The target is an ATP-binding protein from Verrucomicrobiota.

Target sequence: MAATAAYTIQGTLPELSRVAALMTSFLEEQETPPAAVFAANLALEEIVTNTIKYGLFPEVHPGISITVHALADQVELVIEDEAAAFDPFAMETPDTSIPLAERQVGGLGIHLIRNMLDTFSYERSGKRNIIRLTKRFS

Starting nanobody, numbered sequentially along the chain: EVQLVESGGGLVQAGGSLGLSCSASGLTFSNYNMGWYRQAPGKQREFVARIDIAGDTYYADTVKGRFTISRDNAKNTVYLQMNSLKPEDTAVYYCSSVNYGGTPYWGQGTLVTVSS

Here is the predicted structure of the unmutated complex.
């Protein structure tokens, strides 16, 4: 069985918290394994937090669209916005030339996504960023 | 080591023009959104202009039509052309770079003084 949930939020941290809870409830209703729910939440939190902090102008918070596909053998997460072009996956690893303390404070979230998700991609279509991620569980 | 080095600051009369540049090293330049911020004495650092990895440009309302940001990926350099300068443009101008999910990098700044 396949099920889909779709959300549109303002680009704010309270809205992210709200949609993360909604996504968790949706995935639990679909009996998605806890590890996949955790991976989806991690990816959602990291990507949207970075969009809010670094992809928006200071005075503009454009809407963020989140689509969650609960499939029999995977979860797919699609995140779209109209922020500045921002490819989270262009670097394959954290820059090890940066002091360890700075690496521990920032930049590790995308590294965790690469390790926990099975696929991840970025596309720029017109003025829209589109990020797709999957977590397989079979 | 990532380094951002601004140049081109100086004293200019109101109505004049000045070009700033920022050379980046220690990063894959084409993967970074580049920007300019400024800070006047006693004020918070404020956004001036940004150019993203797709080449789209963004400007603060206070500089639209007067300032132009551009980048040259072959030279790892971002530029800010400032025309029709006003005394209110007096500030230290900082180059910035941001990748997704990482710590932003900042230059040390270059002083622009616009005399009336």

All structures and effects on binding described here are computed, and none has been tested experimentally.

The first design combines T103G and Y105R in the binder's CDR3 and is predicted to improve binding. The starting nanobody has no reliable docked position, whereas this one does. G103 only brushes target Y54 and Q104, and R105 makes no lasting contact, so any benefit is probably indirect, perhaps through the shape of the loop. Both mutations are carried forward.

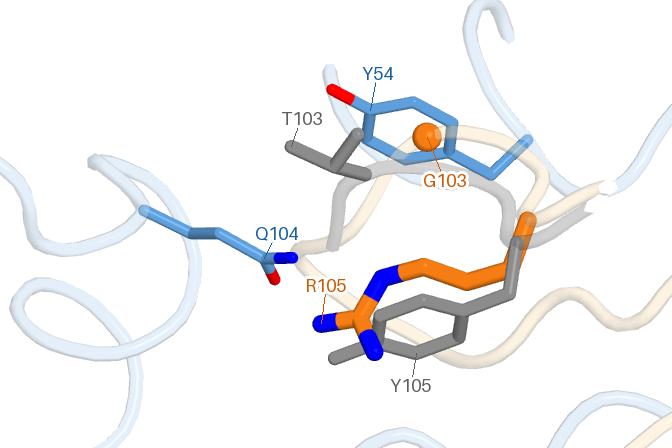
T103G and Y105R near target Y54 and Q104, with the old binder laid onto the new pose, old side chains gray, new ones orange and target residues blue. The close-ups each come from a single predicted structure, whose polar contacts are dashed; a bond that most other predictions lack is treated as absent in the text.

Y100T with G102T is expected to hurt. Binder Y100 packs against target N50, F86, P88 and I110 and hydrogen bonds to N50 and the E46 backbone, while binder G102 just grazes the surface. The threonine variant cannot be placed reliably. Losing the ring's reach is a likely cause, though a branched residue at 102 may contribute. Neither mutation is kept.

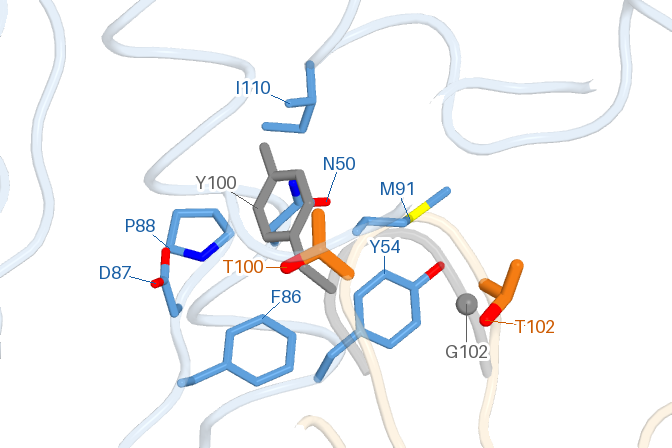
Y100T and G102T with target N50, Y54, F86, P88 and I110.

R50H with R105H outperforms the best design so far in silico, and both are kept. In CDR2, binder H50 rests against target F57, as the arginine did, and position 105 still has no stable partner. A compact ring may suit the phenylalanine better than a long charged chain, but the contacts do not explain the gain or separate the two mutations.

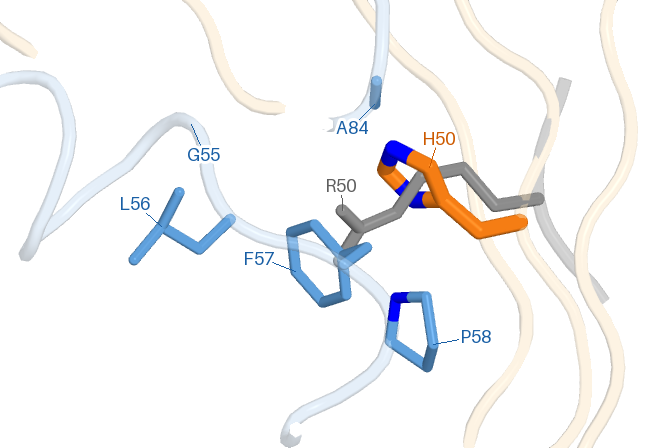
R50H beside target F57, P58 and A84.

Pairing N33Y with D56W brings a large predicted loss. Binder N33, in CDR1, hydrogen bonds to the backbone of target A85, and binder D56, in CDR2, forms a salt bridge with target R124. With bulky aromatics replacing both small polar residues, the model finds no convincing complex. Either change could be responsible, and both are dropped.

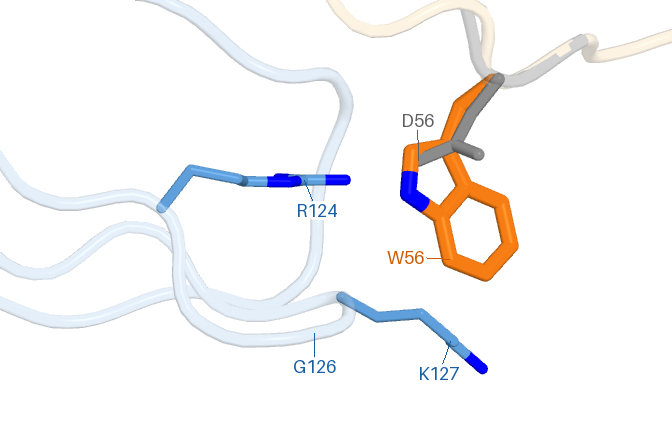
D56W near target R124 and K127, with the variant laid onto the earlier design's pose.

D56H, Y100W and G101K together are predicted to impair binding severely and are discarded. Histidine removes the negative charge facing target R124, and tryptophan lacks the tyrosine's hydroxyl. Lysine adds a long chain where the backbone of binder G101 hydrogen bonds to target N50. No dependable pose remains to show which matters most.

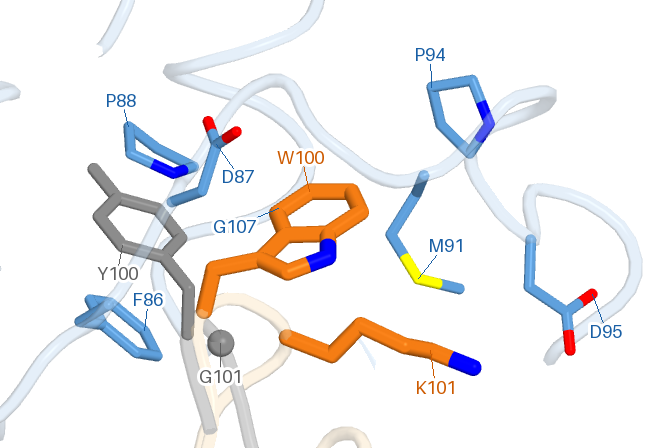
Y100W and G101K with target F86, P88, M91 and G107.

The design with D56E, G102A and G103R underperforms in silico. Binder E56 keeps its charge but gives up the salt bridge, only skimming target R124 and K127, which suggests that side-chain length matters here. Binder A102 and R103 make no more than glancing contacts around target Y54. Elsewhere, binder D61 gains a backbone hydrogen bond to target E59 and binder V98 packs against target F86, but the design is set aside.

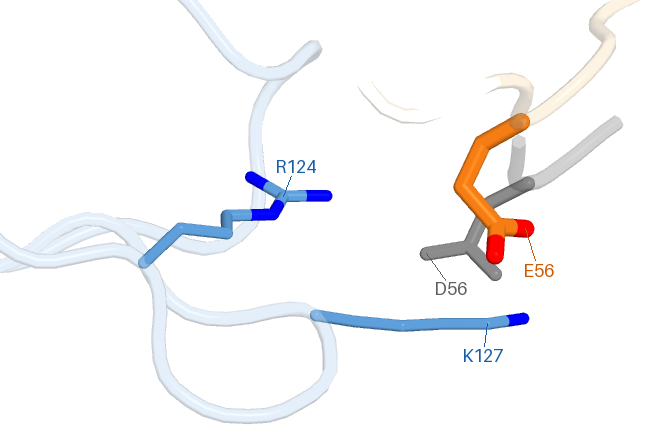
D56E with target R124 and K127.

H50Y, Y100F and G103W are expected to hurt badly as a set. Phenylalanine keeps the ring at binder position 100 but loses the hydroxyl available for bonding to target E46 and N50. The other mutations enlarge the residue against target F57 and put a bulky indole where glycine grazed target Y54. The docking becomes uncertain, with no way to single out a cause, and none is retained.

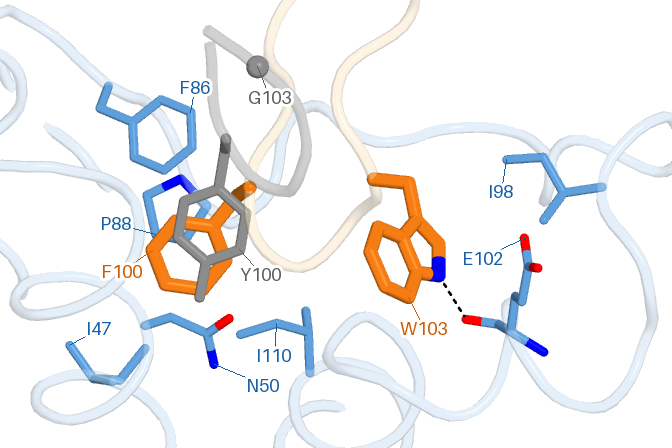
Y100F and G103W with target I47, N50, F86, P88 and I110.

A large predicted loss follows N33K with G101T, and both are dropped. Binder N33 and G101 hydrogen bond to the target at A85 and N50, respectively, and the variant has no trustworthy pose. Lysine may be too long to stand in for asparagine, or threonine may restrict a turn that depends on glycine.

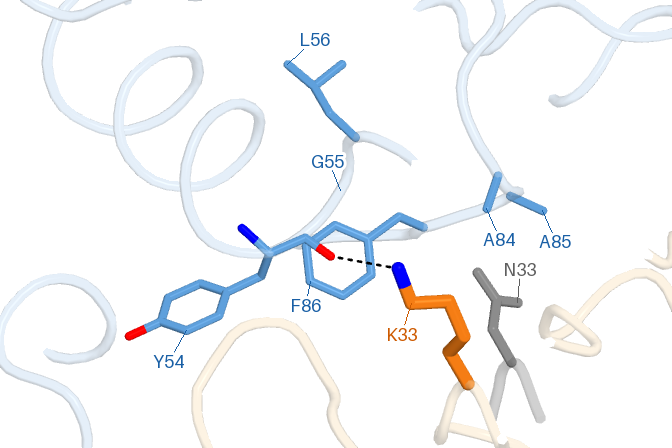
N33K with target Y54, A84, A85 and F86.

P104E, on its own, is predicted to improve binding. The binder's proline had no persistent contact, while the glutamate packs against target Y54. Removing the proline may also let CDR3 settle differently, since other contacts shift. Binder N33 now packs against target F86, framework F47 meets target P58, and framework K64 forms a salt bridge with target E59. Binder Y100 loses its hydrogen bond to target N50, so that bond appears dispensable. This becomes the best design so far.

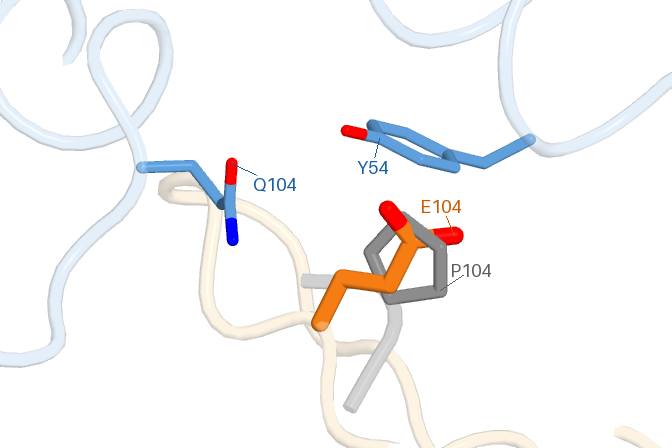
P104E near target Y54 and Q104, with the old binder laid onto the new pose.

L27F with Y58I underperforms by a wide margin in silico and is not kept. Binder L27, in CDR1, hardly reaches target S97, and F27 has no regular contact. The clearer change is in CDR2, where binder Y58 lies across target F57, V60 and A84. Isoleucine packs only against target E59 and V60, and the salt bridge from binder K64 disappears. A branched aliphatic residue probably cannot cover this patch as the ring does.

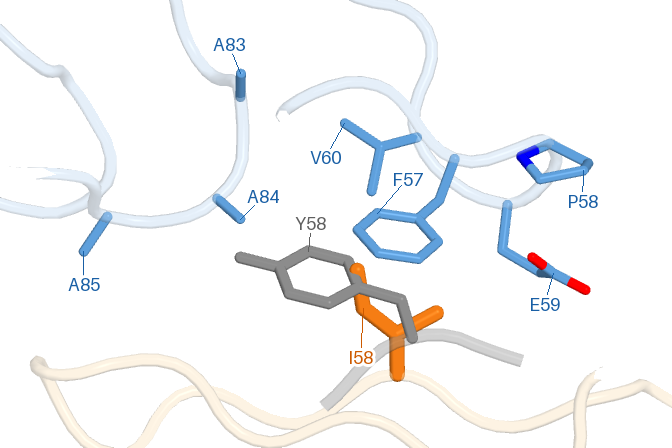
Y58I with target F57, E59, V60 and A84.

N33H with G101L is predicted to impair binding sharply and is also left behind. Binder N33 bonds to the target A85 backbone and packs against F86, while binder G101 sits lightly against target N50, G106 and G107. The variant does not dock convincingly. Leucine may crowd that close approach, but positions 33 and 101 again change together, so neither can be blamed alone.

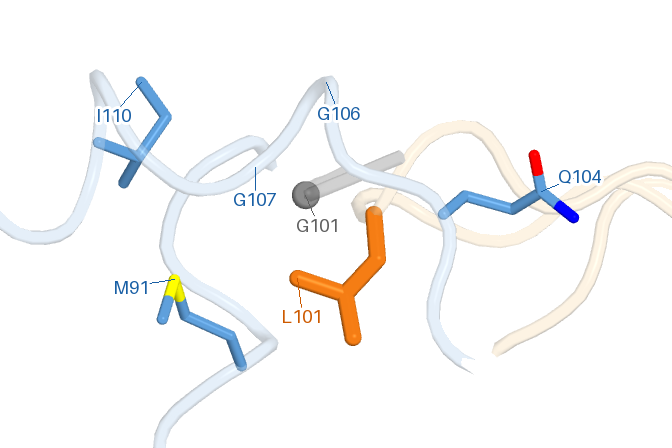
G101L with target M91, G106, G107 and I110.

G26S with Y58E gives a large predicted loss. Binder position 26 loses only a faint touch on target S97, but binder E58 keeps none of the tyrosine's packing against target F57, V60 and A84. A carboxylate is likely a poor match for that nonpolar patch, especially with target E59 nearby. The K64 salt bridge goes too, as does the packing of binder N33 and V98 against target F86. Although binder Y100 regains its bond to target N50, both mutations are dropped.

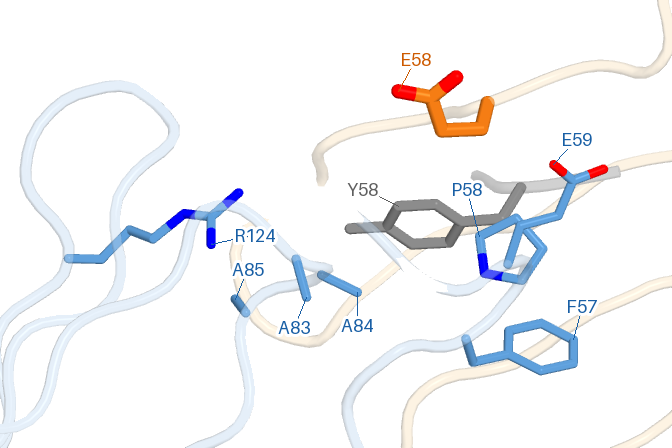
Y58E with target F57, P58, E59 and A84.

G102F alone is expected to hurt. The binder's glycine scarcely touches target N50, whereas the ring packs against target M91 and G106. However, binder N33 loses its packing against target F86, and binder D61 gains a backbone hydrogen bond to target E59 while bringing their negative charges close. The ring may fit only by shifting the rest of the binder. The best design so far keeps its glycine.

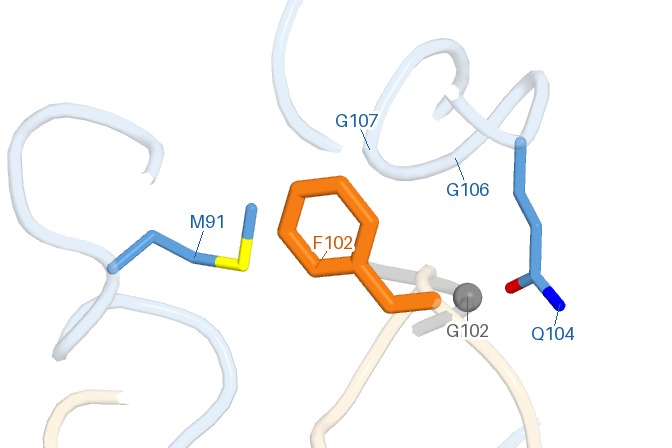
G102F with target M91, Q104, G106 and G107.

Y58E with Y59I falls far behind in silico and is discarded. Binder E58 packs only against target P58, and I59 lacks the backbone hydrogen bond that binder Y59 made to target E59. Binder Y37 picks up target F57, but the K64 salt bridge and the V98 contact with target F86 are lost. Every replacement of binder Y58 tried accompanies a large predicted loss, which points to its importance, though it is never changed alone.

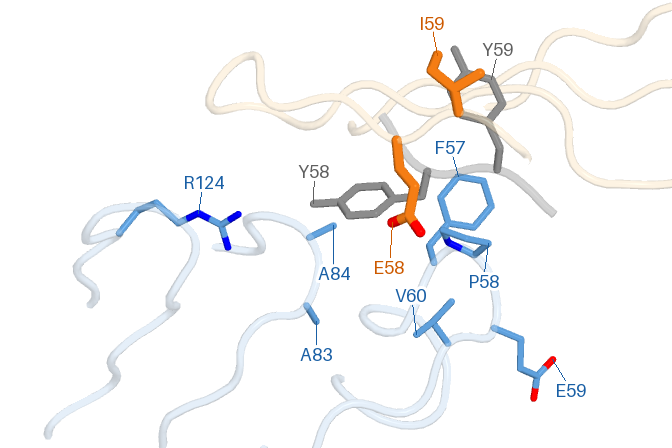
Y58E and Y59I with target F57, P58, E59, V60 and A84.

Y32W, N99G and G102F together yield a large predicted gain and are kept. In CDR1, binder Y32 only grazed target I98, while W32 packs against target M91. Binder G99, like the asparagine, stays in light contact with target F86 and M91. Binder F102 now lies against target P88, M91, G107 and I110, a broader nonpolar surface than it found alone. Binder Y100 adds packing against target Y54, and binder E104 hydrogen bonds to that tyrosine. These changes appear to outweigh the loss of binder N33 and V98 packing against target F86, and of Y100's bond to the target I47 backbone.

Since G102F alone is a predicted loss, the difference comes from Y32W, N99G or both. Glycine may let the loop seat the phenylalanine, and tryptophan may help enclose target M91, but these effects are not separated.

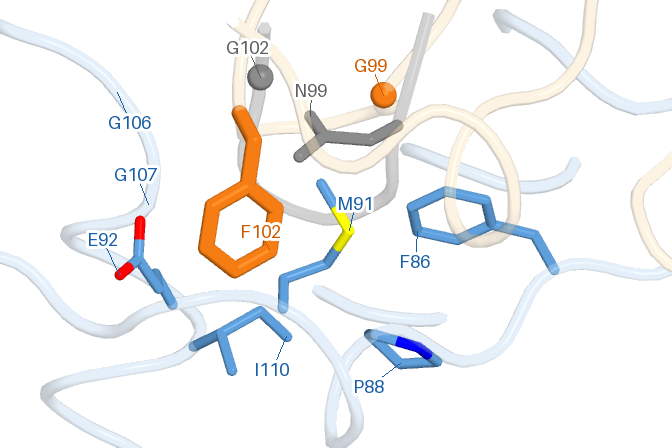
G102F and N99G with target F86, P88, M91, G107 and I110.

That design is the best overall. It carries Y32W, R50H, N99G, G102F, T103G, P104E and Y105H, has a confidently modeled interface, and is predicted to bind far better than the starting nanobody.

Its sequence is: EVQLVESGGGLVQAGGSLGLSCSASGLTFSNWNMGWYRQAPGKQREFVAHIDIAGDTYYADTVKGRFTISRDNAKNTVYLQMNSLKPEDTAVYYCSSVGYGFGEHWGQGTLVTVSS

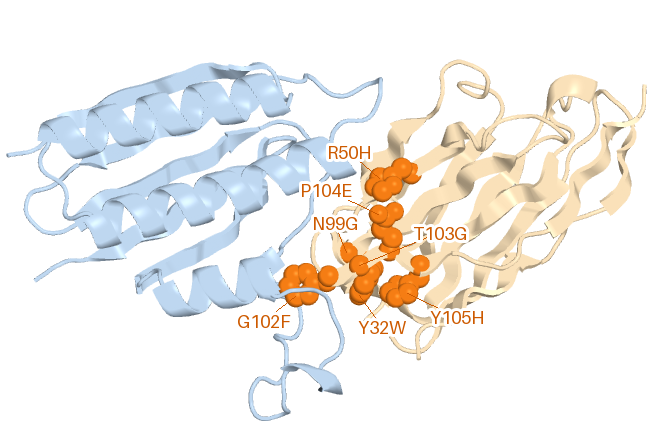
The whole final complex, with the target pale blue, the binder pale orange and side chains that differ from the start as orange spheres.

For this target, the predictions favor aromatic side chains over its nonpolar surfaces. Binder Y100 lies against target N50, Y54 and F86, while binder W32 and F102 share target M91, with F102 extending to P88 and I110. That phenylalanine is favored only in the company of W32 and G99. On the target's F57 loop, binder Y58 covers F57 and V60, supported by binder H50 and F47.

Around these rings, the models favor well-matched polar groups. Short acidic side chains at binder 52 and 56 pair with target R124, and D56 also reaches K127. Binder N31 and N33 bond to the target backbone at A90 and A85, binder K64 pairs with target E59, and binder E104 engages target Y54. Glycine suits binder 101, whose backbone bonds to that of target G107, and is also the favored residue at 103.

The predictions argue against replacing binder Y58 or Y100, enlarging N33, G101 or G103, or altering D56, even to glutamate. These cautions all come from combined mutations, so each is less certain for any one position.